Interviewer: The target is the Rab-GAP TBC domain of the TBC domain-containing protein kinase-like protein from Dictyostelium discoideum: FVPPILRGDIWSSILGVNEREAKQLYNSINLDVKGPNDKQFELDIPRCHQYHPLLSSRQGHVQLFKILKAWSLLNLEKGCYWQGLDNVASPFLVHHFFNEPIAFASLKAFVDKYLSILYVPNNHAALSEIMLIYQQLLAYHDPELLNHLMDIQLDPNLYSIPWFITVFAHILPIDKLEILWDSILLCP

The starting design is a 66-residue minibinder: MREFWEEFLKTEDGRAFLRMLRLVFSEAAKDGGFFNMEFTPEEQEEIFEALMRFFRFKFRYLRRKN

This is the structural model for those sequences.
Amino acid sequence: FVPPILRGDIWSSILGVNEREAKQLYNSINLDVKGPNDKQFELDIPRCHQYHPLLSSRQGHVQLFKILKAWSLLNLEKGCYWQGLDNVASPFLVHHFFNEPIAFASLKAFVDKYLSILYVPNNHAALSEIMLIYQQLLAYHDPELLNHLMDIQLDPNLYSIPWFITVFAHILPIDKLEILWDSILLCP
Amino acid sequence: MREFWEEFLKTEDGRAFLRMLRLVFSEAAKDGGFFNMEFTPEEQEEIFEALMRFFRFKFRYLRRKN
Repeated sequence: FVPPILRGDIWSSILGVNEREAKQLYNSINLDVKGPNDKQFELDIPRCHQYHPLLSSRQGHVQLFKILKAWSLLNLEKGCYWQGLDNVASPFLVHHFFNEPIAFASLKAFVDKYLSILYVPNNHAALSEIMLIYQQLLAYHDPELLNHLMDIQLDPNLYSIPWFITVFAHILPIDKLEILWDSILLCP
Repeated sequence: MREFWEEFLKTEDGRAFLRMLRLVFSEAAKDGGFFNMEFTPEEQEEIFEALMRFFRFKFRYLRRKN
């Protein structure tokens, strides 16, 4: 249970976001540098929760691009951008519209805490263990689905709970996503 | 980790989670992939409820192991 008017501040507090540190970090990132994912962000953003008036606005597009680019530039050594980060960033931008440093810091803290395995270079061994657990459970509970997934050769990363969080940020409308993430953030 | 999944999947919450997985992966198997999937409001509600039941179960599970 999270009062909607306070959700942004409550999430920031839980995530340990400090405004001074957020501004210092965000302003240290040179957004004029060409980023490896700039074109992908330009393609993704116009498809991100456009029913929401803030996210469909011109300023929403500009701020979302800047936040995603800042994340990409700060995390170059991790080697990859996982599709769906725009959807993950969306609640933080909505909560902190016109406060890009807080929105950015909130995104970074959330990703670091809950999604970090997706962005670790050479994480294949850890993800393979999770994949084997899912395959064993599916073989017992739903072997037809498992056989189908094996036939279409899905990337093992698609079975991880952190990856599902990014997919669900795409699937669910923002208001339901907020309720879901209240549970994630409030549960230790 | 393995103990959690074995307990969870024996419950009605776990069965709802598997039904949600079938829905999501069946849609993903179409030519659009995971980030071109579209779901009806009813399907979105089923996905949301299955996820809420998963996290609620996980929270109770973790409290029992304290």

Where do they meet?

Designer: The binder's three helices cover a largely hydrophobic, helical surface that includes the target's Phe164, Phe168, Ile171 and Leu180. The loop between binder helices 2 and 3 reaches the target's Arg47, Val167 and His170. All structures and outcomes here are computed predictions, so real binding may differ.

Interviewer: We compare each variant with the best design so far, the reference. What happens with F34V and F35L in the loop, plus F48Y and F54E in helix 3?

Designer: Predicted affinity is far lower. In the reference, binder Phe34 and Phe35 cover a patch around the target's Val167, Phe48 rests on the target's Lys176 and Ile179, and Phe54 grazes its Ile161. The variant cannot be placed reliably. Lost aromatic packing is a plausible cause, but no single replacement can be blamed.

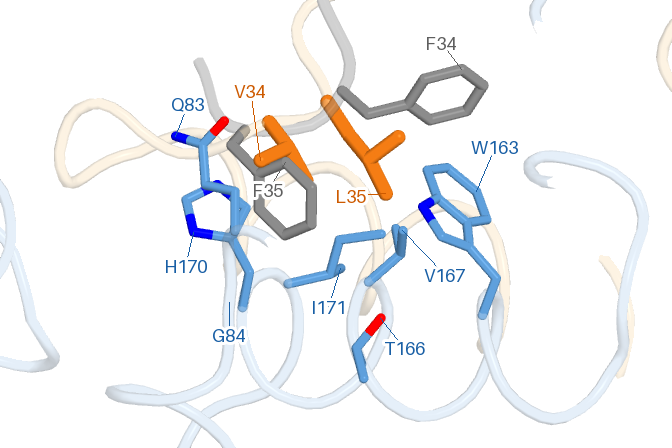
F35L and F34V laid onto the reference pose near target Gln83, Trp163, Val167 and His170, with old side chains gray, new ones orange and target residues blue. Here and below, any dashes link polar atoms that lie close in one sampled model; some don't hold up in repeat predictions, and the text doesn't count them.

Interviewer: What about L9Y, V24R, A29F and Q44Y, spread over the three helices?

Designer: That variant ranks far lower, and its position is uncertain. Binder Leu9 originally meets the target's Leu137 and His141, and Ala29 skims its His148 and Ile152. The target's Ile171 has binder Val24 against it and Gln44 hydrogen-bonded to its backbone. Every replacement adds bulk and one adds charge, which may crowd the interface.

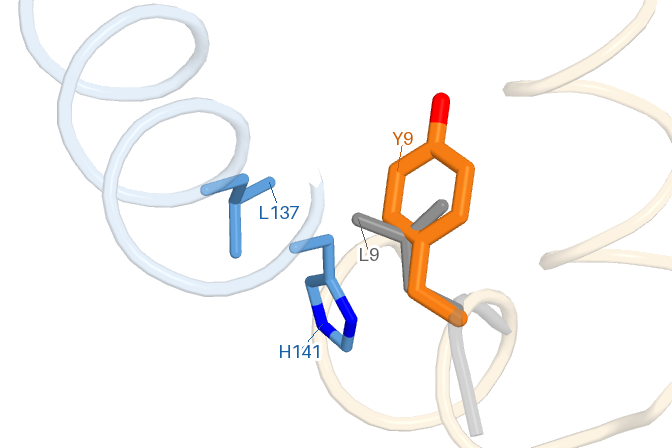
L9Y laid onto the reference pose beside target Leu137 and His141.

Interviewer: And F55W alone, in helix 3?

Designer: Predicted affinity is essentially unchanged. Tryptophan keeps the contact with the target's Ile184 and trades its Leu180 for Cys187, so either aromatic seems to suit this patch. Phe55 stays in the binder.

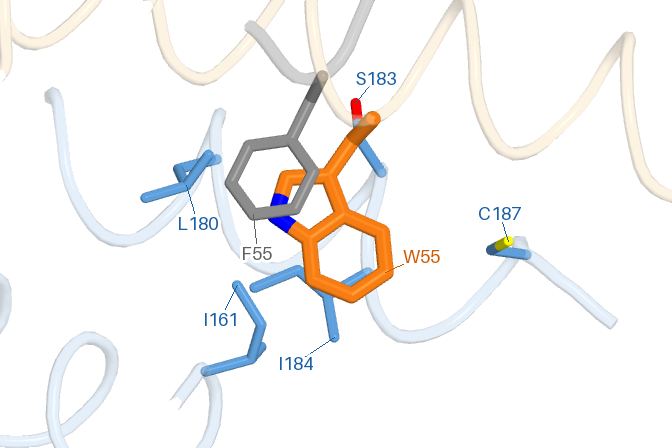
F55W with target Leu180, Ile184 and Cys187.

Interviewer: The next round combines R2T and L9T in helix 1, F25I in helix 2 and L62V in helix 3.

Designer: It ranks about level and is set aside. Position 2 loses its hydrogen bond to the target's Gln136, and position 62 its faint touch on target Pro188. Thr9 keeps only target His141, while Ile25 holds target Leu149 and Tyr159 but releases Leu154 and Phe164. Elsewhere, binder Ile47 gains target Leu172 and binder Trp5 leaves target Ile161. Some trimming appears tolerable.

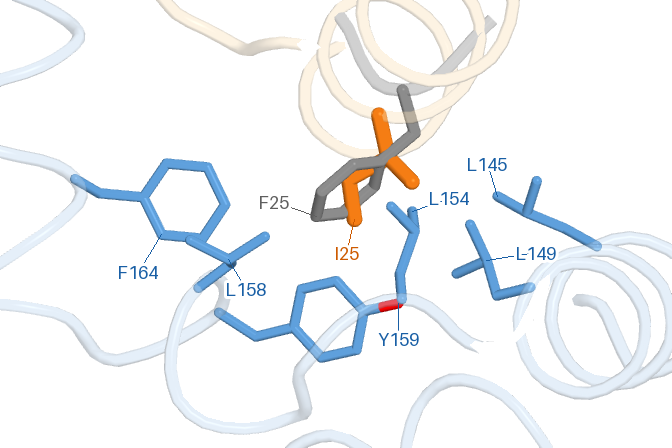
F25I among target Leu149, Leu154, Tyr159 and Phe164.

Interviewer: How does R22M in helix 2 fare?

Designer: It makes no appreciable difference to the ranking. The salt bridge to the target's Asp142 goes, while methionine keeps target Leu145 and adds His148. Extra packing may offset the lost charge pair. The reference keeps arginine.

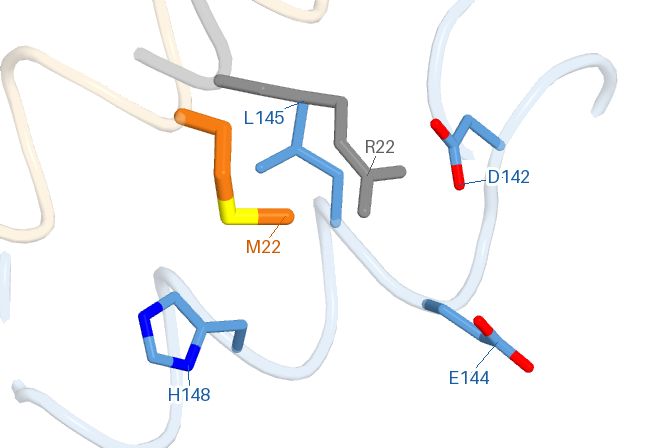
R22M near target Asp142, Leu145 and His148.

Interviewer: Suppose F34V and F35L come with N36S in the loop and M52H in helix 3.

Designer: The set is predicted to impair binding severely, and no dependable pose emerges. Besides removing both rings, it alters binder Asn36, which hydrogen-bonds to the target's Arg47, and puts a polar side chain where Met52 lies against the target's Ile179 and Leu180. Any of these could contribute.

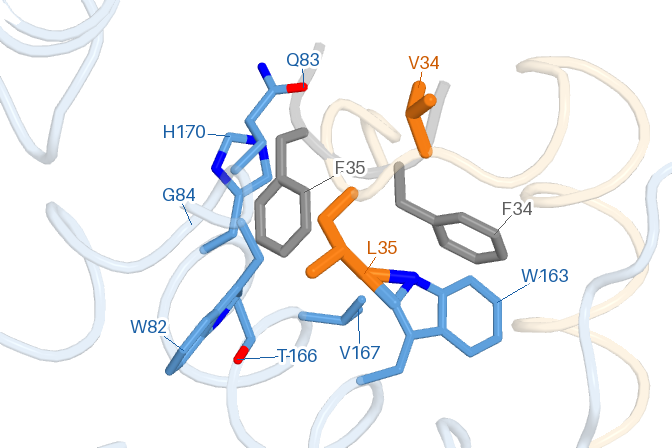
F35L and F34V with target Gln83, Trp163, Val167 and His170.

Interviewer: What of L9S, F39W, F48E and F55E?

Designer: This ranks far lower, with no trustworthy placement. Binder Phe48 and Phe55 normally cover the target's Ile179, Leu180 and Ile184, where burying glutamates would probably be costly. Still, the replacements at Leu9, by target Leu137, and at loop residue Phe39, on target Ile171, may share the blame.

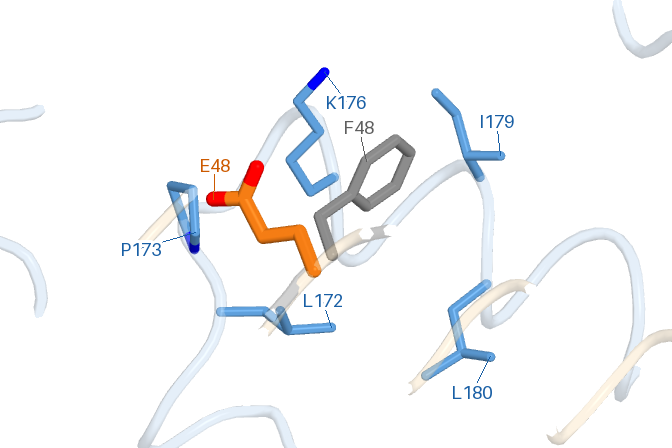
F48E near target Lys176, Ile179 and Leu180.

Interviewer: And F39V by itself?

Designer: Predicted affinity holds steady. Valine only brushes the target's Ile171, where phenylalanine packs, and binder Gln44 picks up target Pro173. The ring seems dispensable, though the starting design remains the reference.

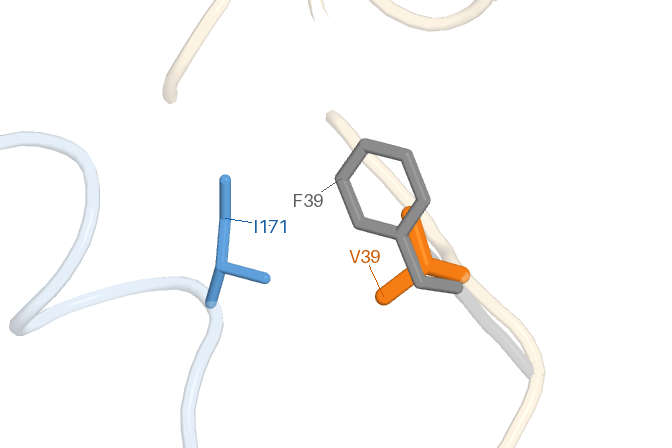
F39V beside target Ile171.

Interviewer: What does F59H do, toward the end of helix 3?

Designer: It is predicted to improve binding and becomes the reference. Phenylalanine sits against the target's Cys187, whereas histidine has no consistent partner. A more polar residue may suit the rim of the site, but the contacts do not explain the gain.

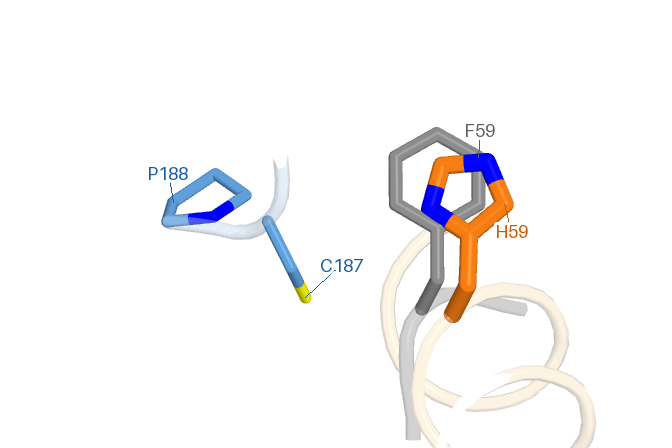
F59H near target Cys187 and Pro188.

Interviewer: With that in place, how about W5F in helix 1?

Designer: The ranking is much the same, and tryptophan stays. Its packing against the target's Tyr134, Leu137 and Ile161 disappears with the smaller ring, suggesting that those contacts contribute little.

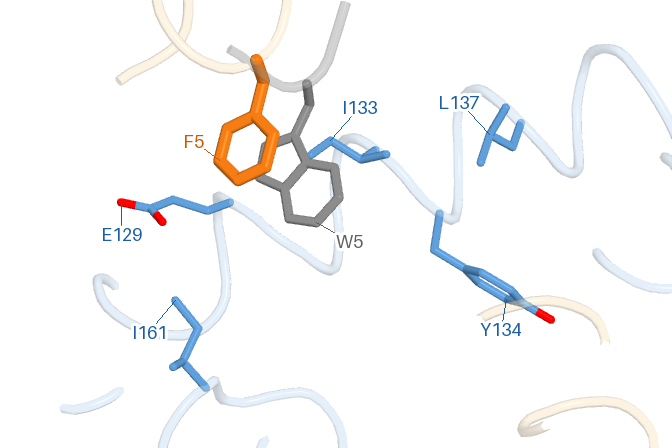
W5F with target Tyr134, Leu137 and Ile161.

Interviewer: And the charge reversal R2E, in the same helix?

Designer: Predicted affinity is lower, so arginine is retained. In this reference it just grazes the target's Gln136, and glutamate makes no lasting contact. Binder Trp5 shifts from target Ile161 to Ile133, binder Phe25 shifts from target Leu154 to Tyr134, and Ala29 loses target Ile152. The cost may come from that wider rearrangement.

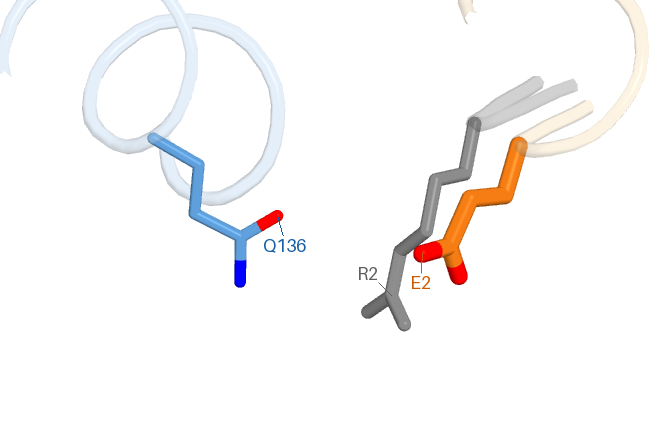
R2E beside target Gln136.

Interviewer: This round brings together R22E, F35L, N36Y and E45R.

Designer: It ranks far lower, without a reliable pose. The charge reversals remove salt bridges from binder Arg22 to target Asp142 and Glu144, and from binder Glu45 to target Lys176, possibly creating repulsion. The loop also loses Phe35 and the asparagine that bonds to target Arg47. Every variant containing F35L falls sharply, which is suggestive, though it never appears alone.

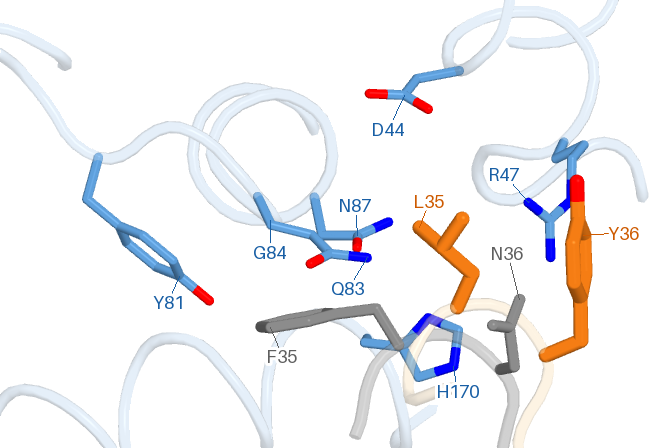
F35L and N36Y laid onto the reference pose near target Arg47, Gln83, Gly84 and His170.

Interviewer: What happens with F34Y in the loop?

Designer: Predicted binding is about equal, so the reference stands. Tyrosine keeps the target's Leu154, Leu158 and Trp163 while losing Val167. With the ring preserved, there appears to be room for a hydroxyl.

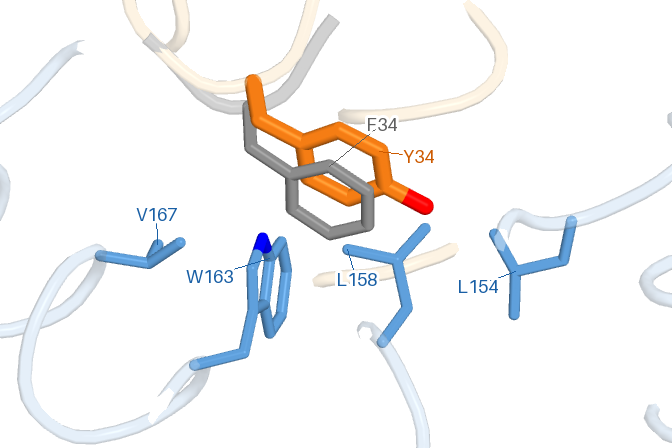
F34Y among target Leu154, Leu158, Trp163 and Val167.

Interviewer: And A29E in helix 2?

Designer: It ranks higher and is carried forward. Alanine's packing on the target's Ile152 gives way to a hydrogen bond with its His148. Binder Phe35 also gains a backbone hydrogen bond to target Arg47, although Phe34 loses target Leu158. The longer side chain probably helps by reaching a polar partner.

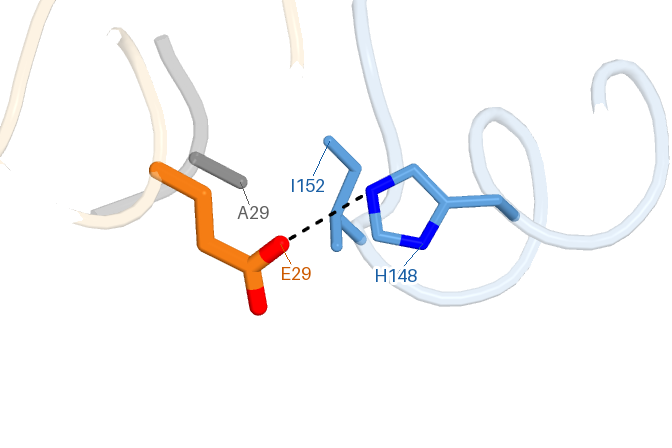
A29E with target His148 and Ile152.

Interviewer: How does M52W in helix 3 compare?

Designer: It is predicted to impair binding and is dropped. Tryptophan touches the same target residues as methionine, Ile179 and Leu180, and binder Phe48 even gains target Leu180. The contacts leave the loss unexplained, though a flexible chain may fit here better than a rigid ring.

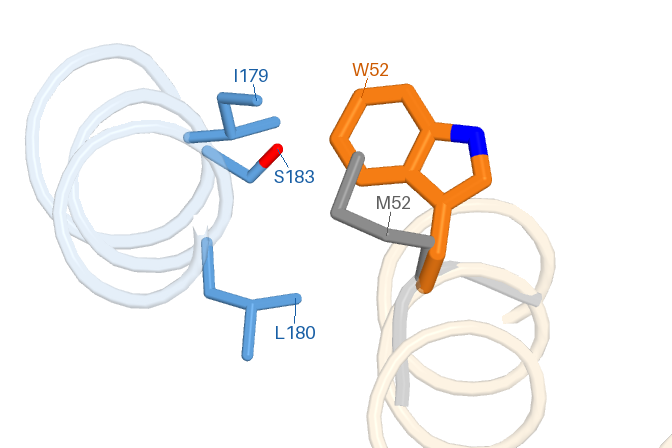
M52W near target Ile179, Leu180 and Ser183.

Interviewer: What about D31A, late in helix 2?

Designer: The rank hardly moves, and the reference is unchanged. Neither side chain has a steady partner on the target, which may be why the charge matters little.

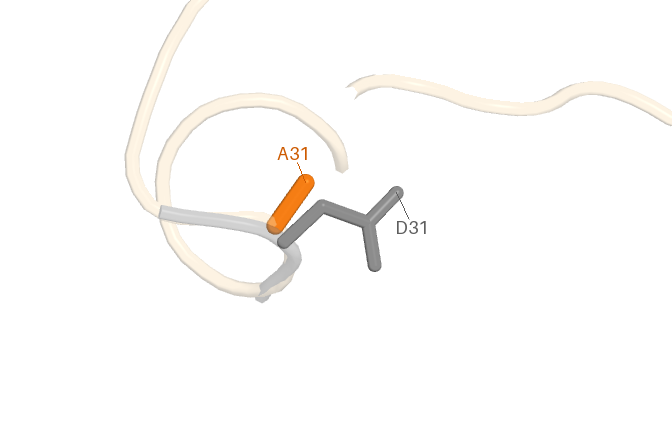
D31A, with no target residue close enough to draw.

Interviewer: And E46F in helix 3?

Designer: Predicted affinity is similar, and glutamate stays. Neither residue engages the target consistently. Binder Phe35 and Asn36 both lose their hydrogen bonds to the target's Arg47, hinting that those bonds are not essential.

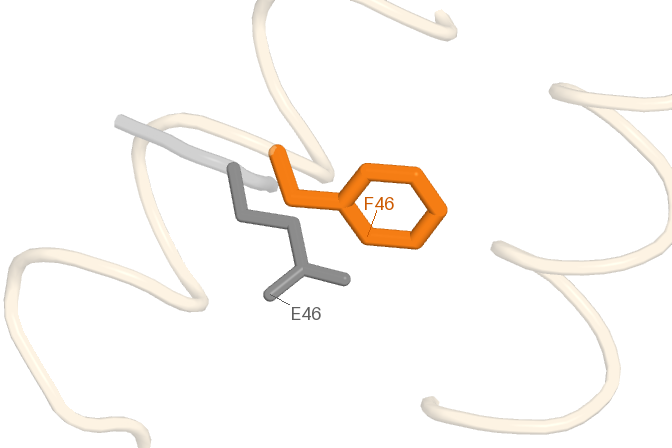
E46F, with no target residue within drawing range.

Interviewer: What if D31A comes with M37F and F39A in the loop and K65N in helix 3?

Designer: Predicted affinity is higher, and all four are kept. Like methionine, Phe37 lies on the target's Ile171 and bonds through its backbone to target His170, while Ala39 scarcely reaches that isoleucine. Positions 31 and 65 still lack steady contacts. Binder Phe35 gains a backbone hydrogen bond to target His170, and binder His59 now packs against target Ser183 and bonds to its backbone. Moving the ring from 39 to 37 may seat the loop better, but the credit belongs to the set.

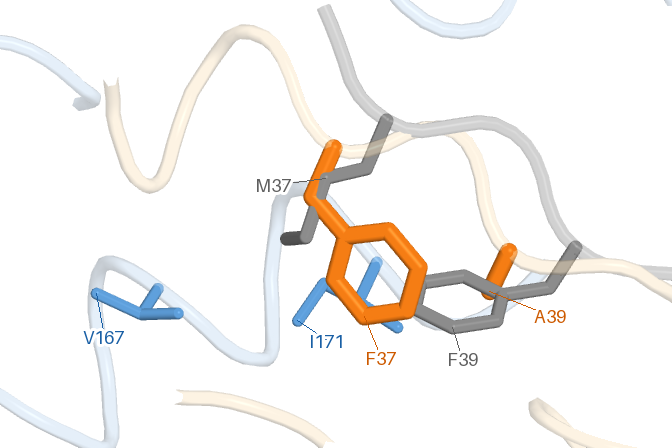
M37F and F39A beside target Val167 and Ile171.

Interviewer: Which design ranks highest overall?

Designer: That one, which ranks far above the start and carries A29E, D31A, M37F, F39A, F59H and K65N: MREFWEEFLKTEDGRAFLRMLRLVFSEAEKAGGFFNFEATPEEQEEIFEALMRFFRFKHRYLRRNN

Its interface is predicted with confidence. The loop and helix 3 keep most of their partners, but helices 1 and 2 have different ones in this model. Binder Arg22 hydrogen-bonds to target His141, Glu29 bonds to target Gln135, and Phe25 lies among target residues including Tyr134, Leu138 and Phe164. The exact pairings on that side therefore deserve caution.

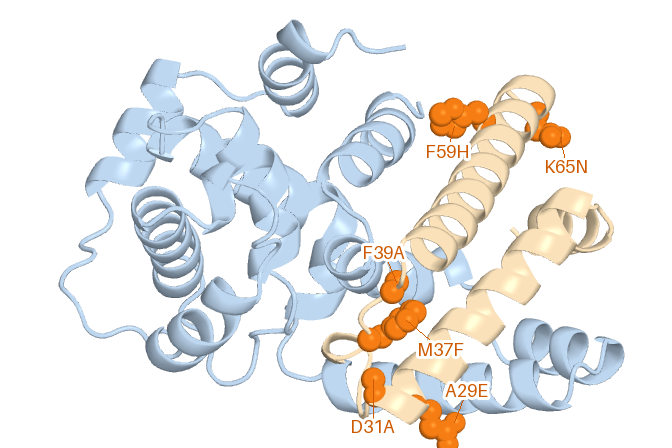
The final complex, with the target pale blue, the binder pale orange and side chains that differ from the start as orange spheres.

Interviewer: So what does this target want from a binder?

Designer: The predictions favor an aromatic loop: phenylalanine or tyrosine at binder position 34 against target Trp163, phenylalanine at 35 by target Val167 and His170, and a hydrophobic residue at 37 on target Ile171. They also favor a nonpolar face on helix 3, with binder Phe48, Leu51, Met52 and an aromatic at 55 covering the area around target Ile179, Leu180 and Ile184. At the edges, the best model has polar groups: binder Glu29, Gln44 and His59, with Glu45 opposite target Lys176. Binder positions 5, 31, 39 and 46 look tolerant.

The predictions disfavor glutamate at 2 and tryptophan at 52. On the less direct evidence of combined replacements, they also argue against stripping the rings from 34 and 35, crowding the target's Ile171, reversing the salt-bridge charges, or putting acidic side chains on the nonpolar face of helix 3.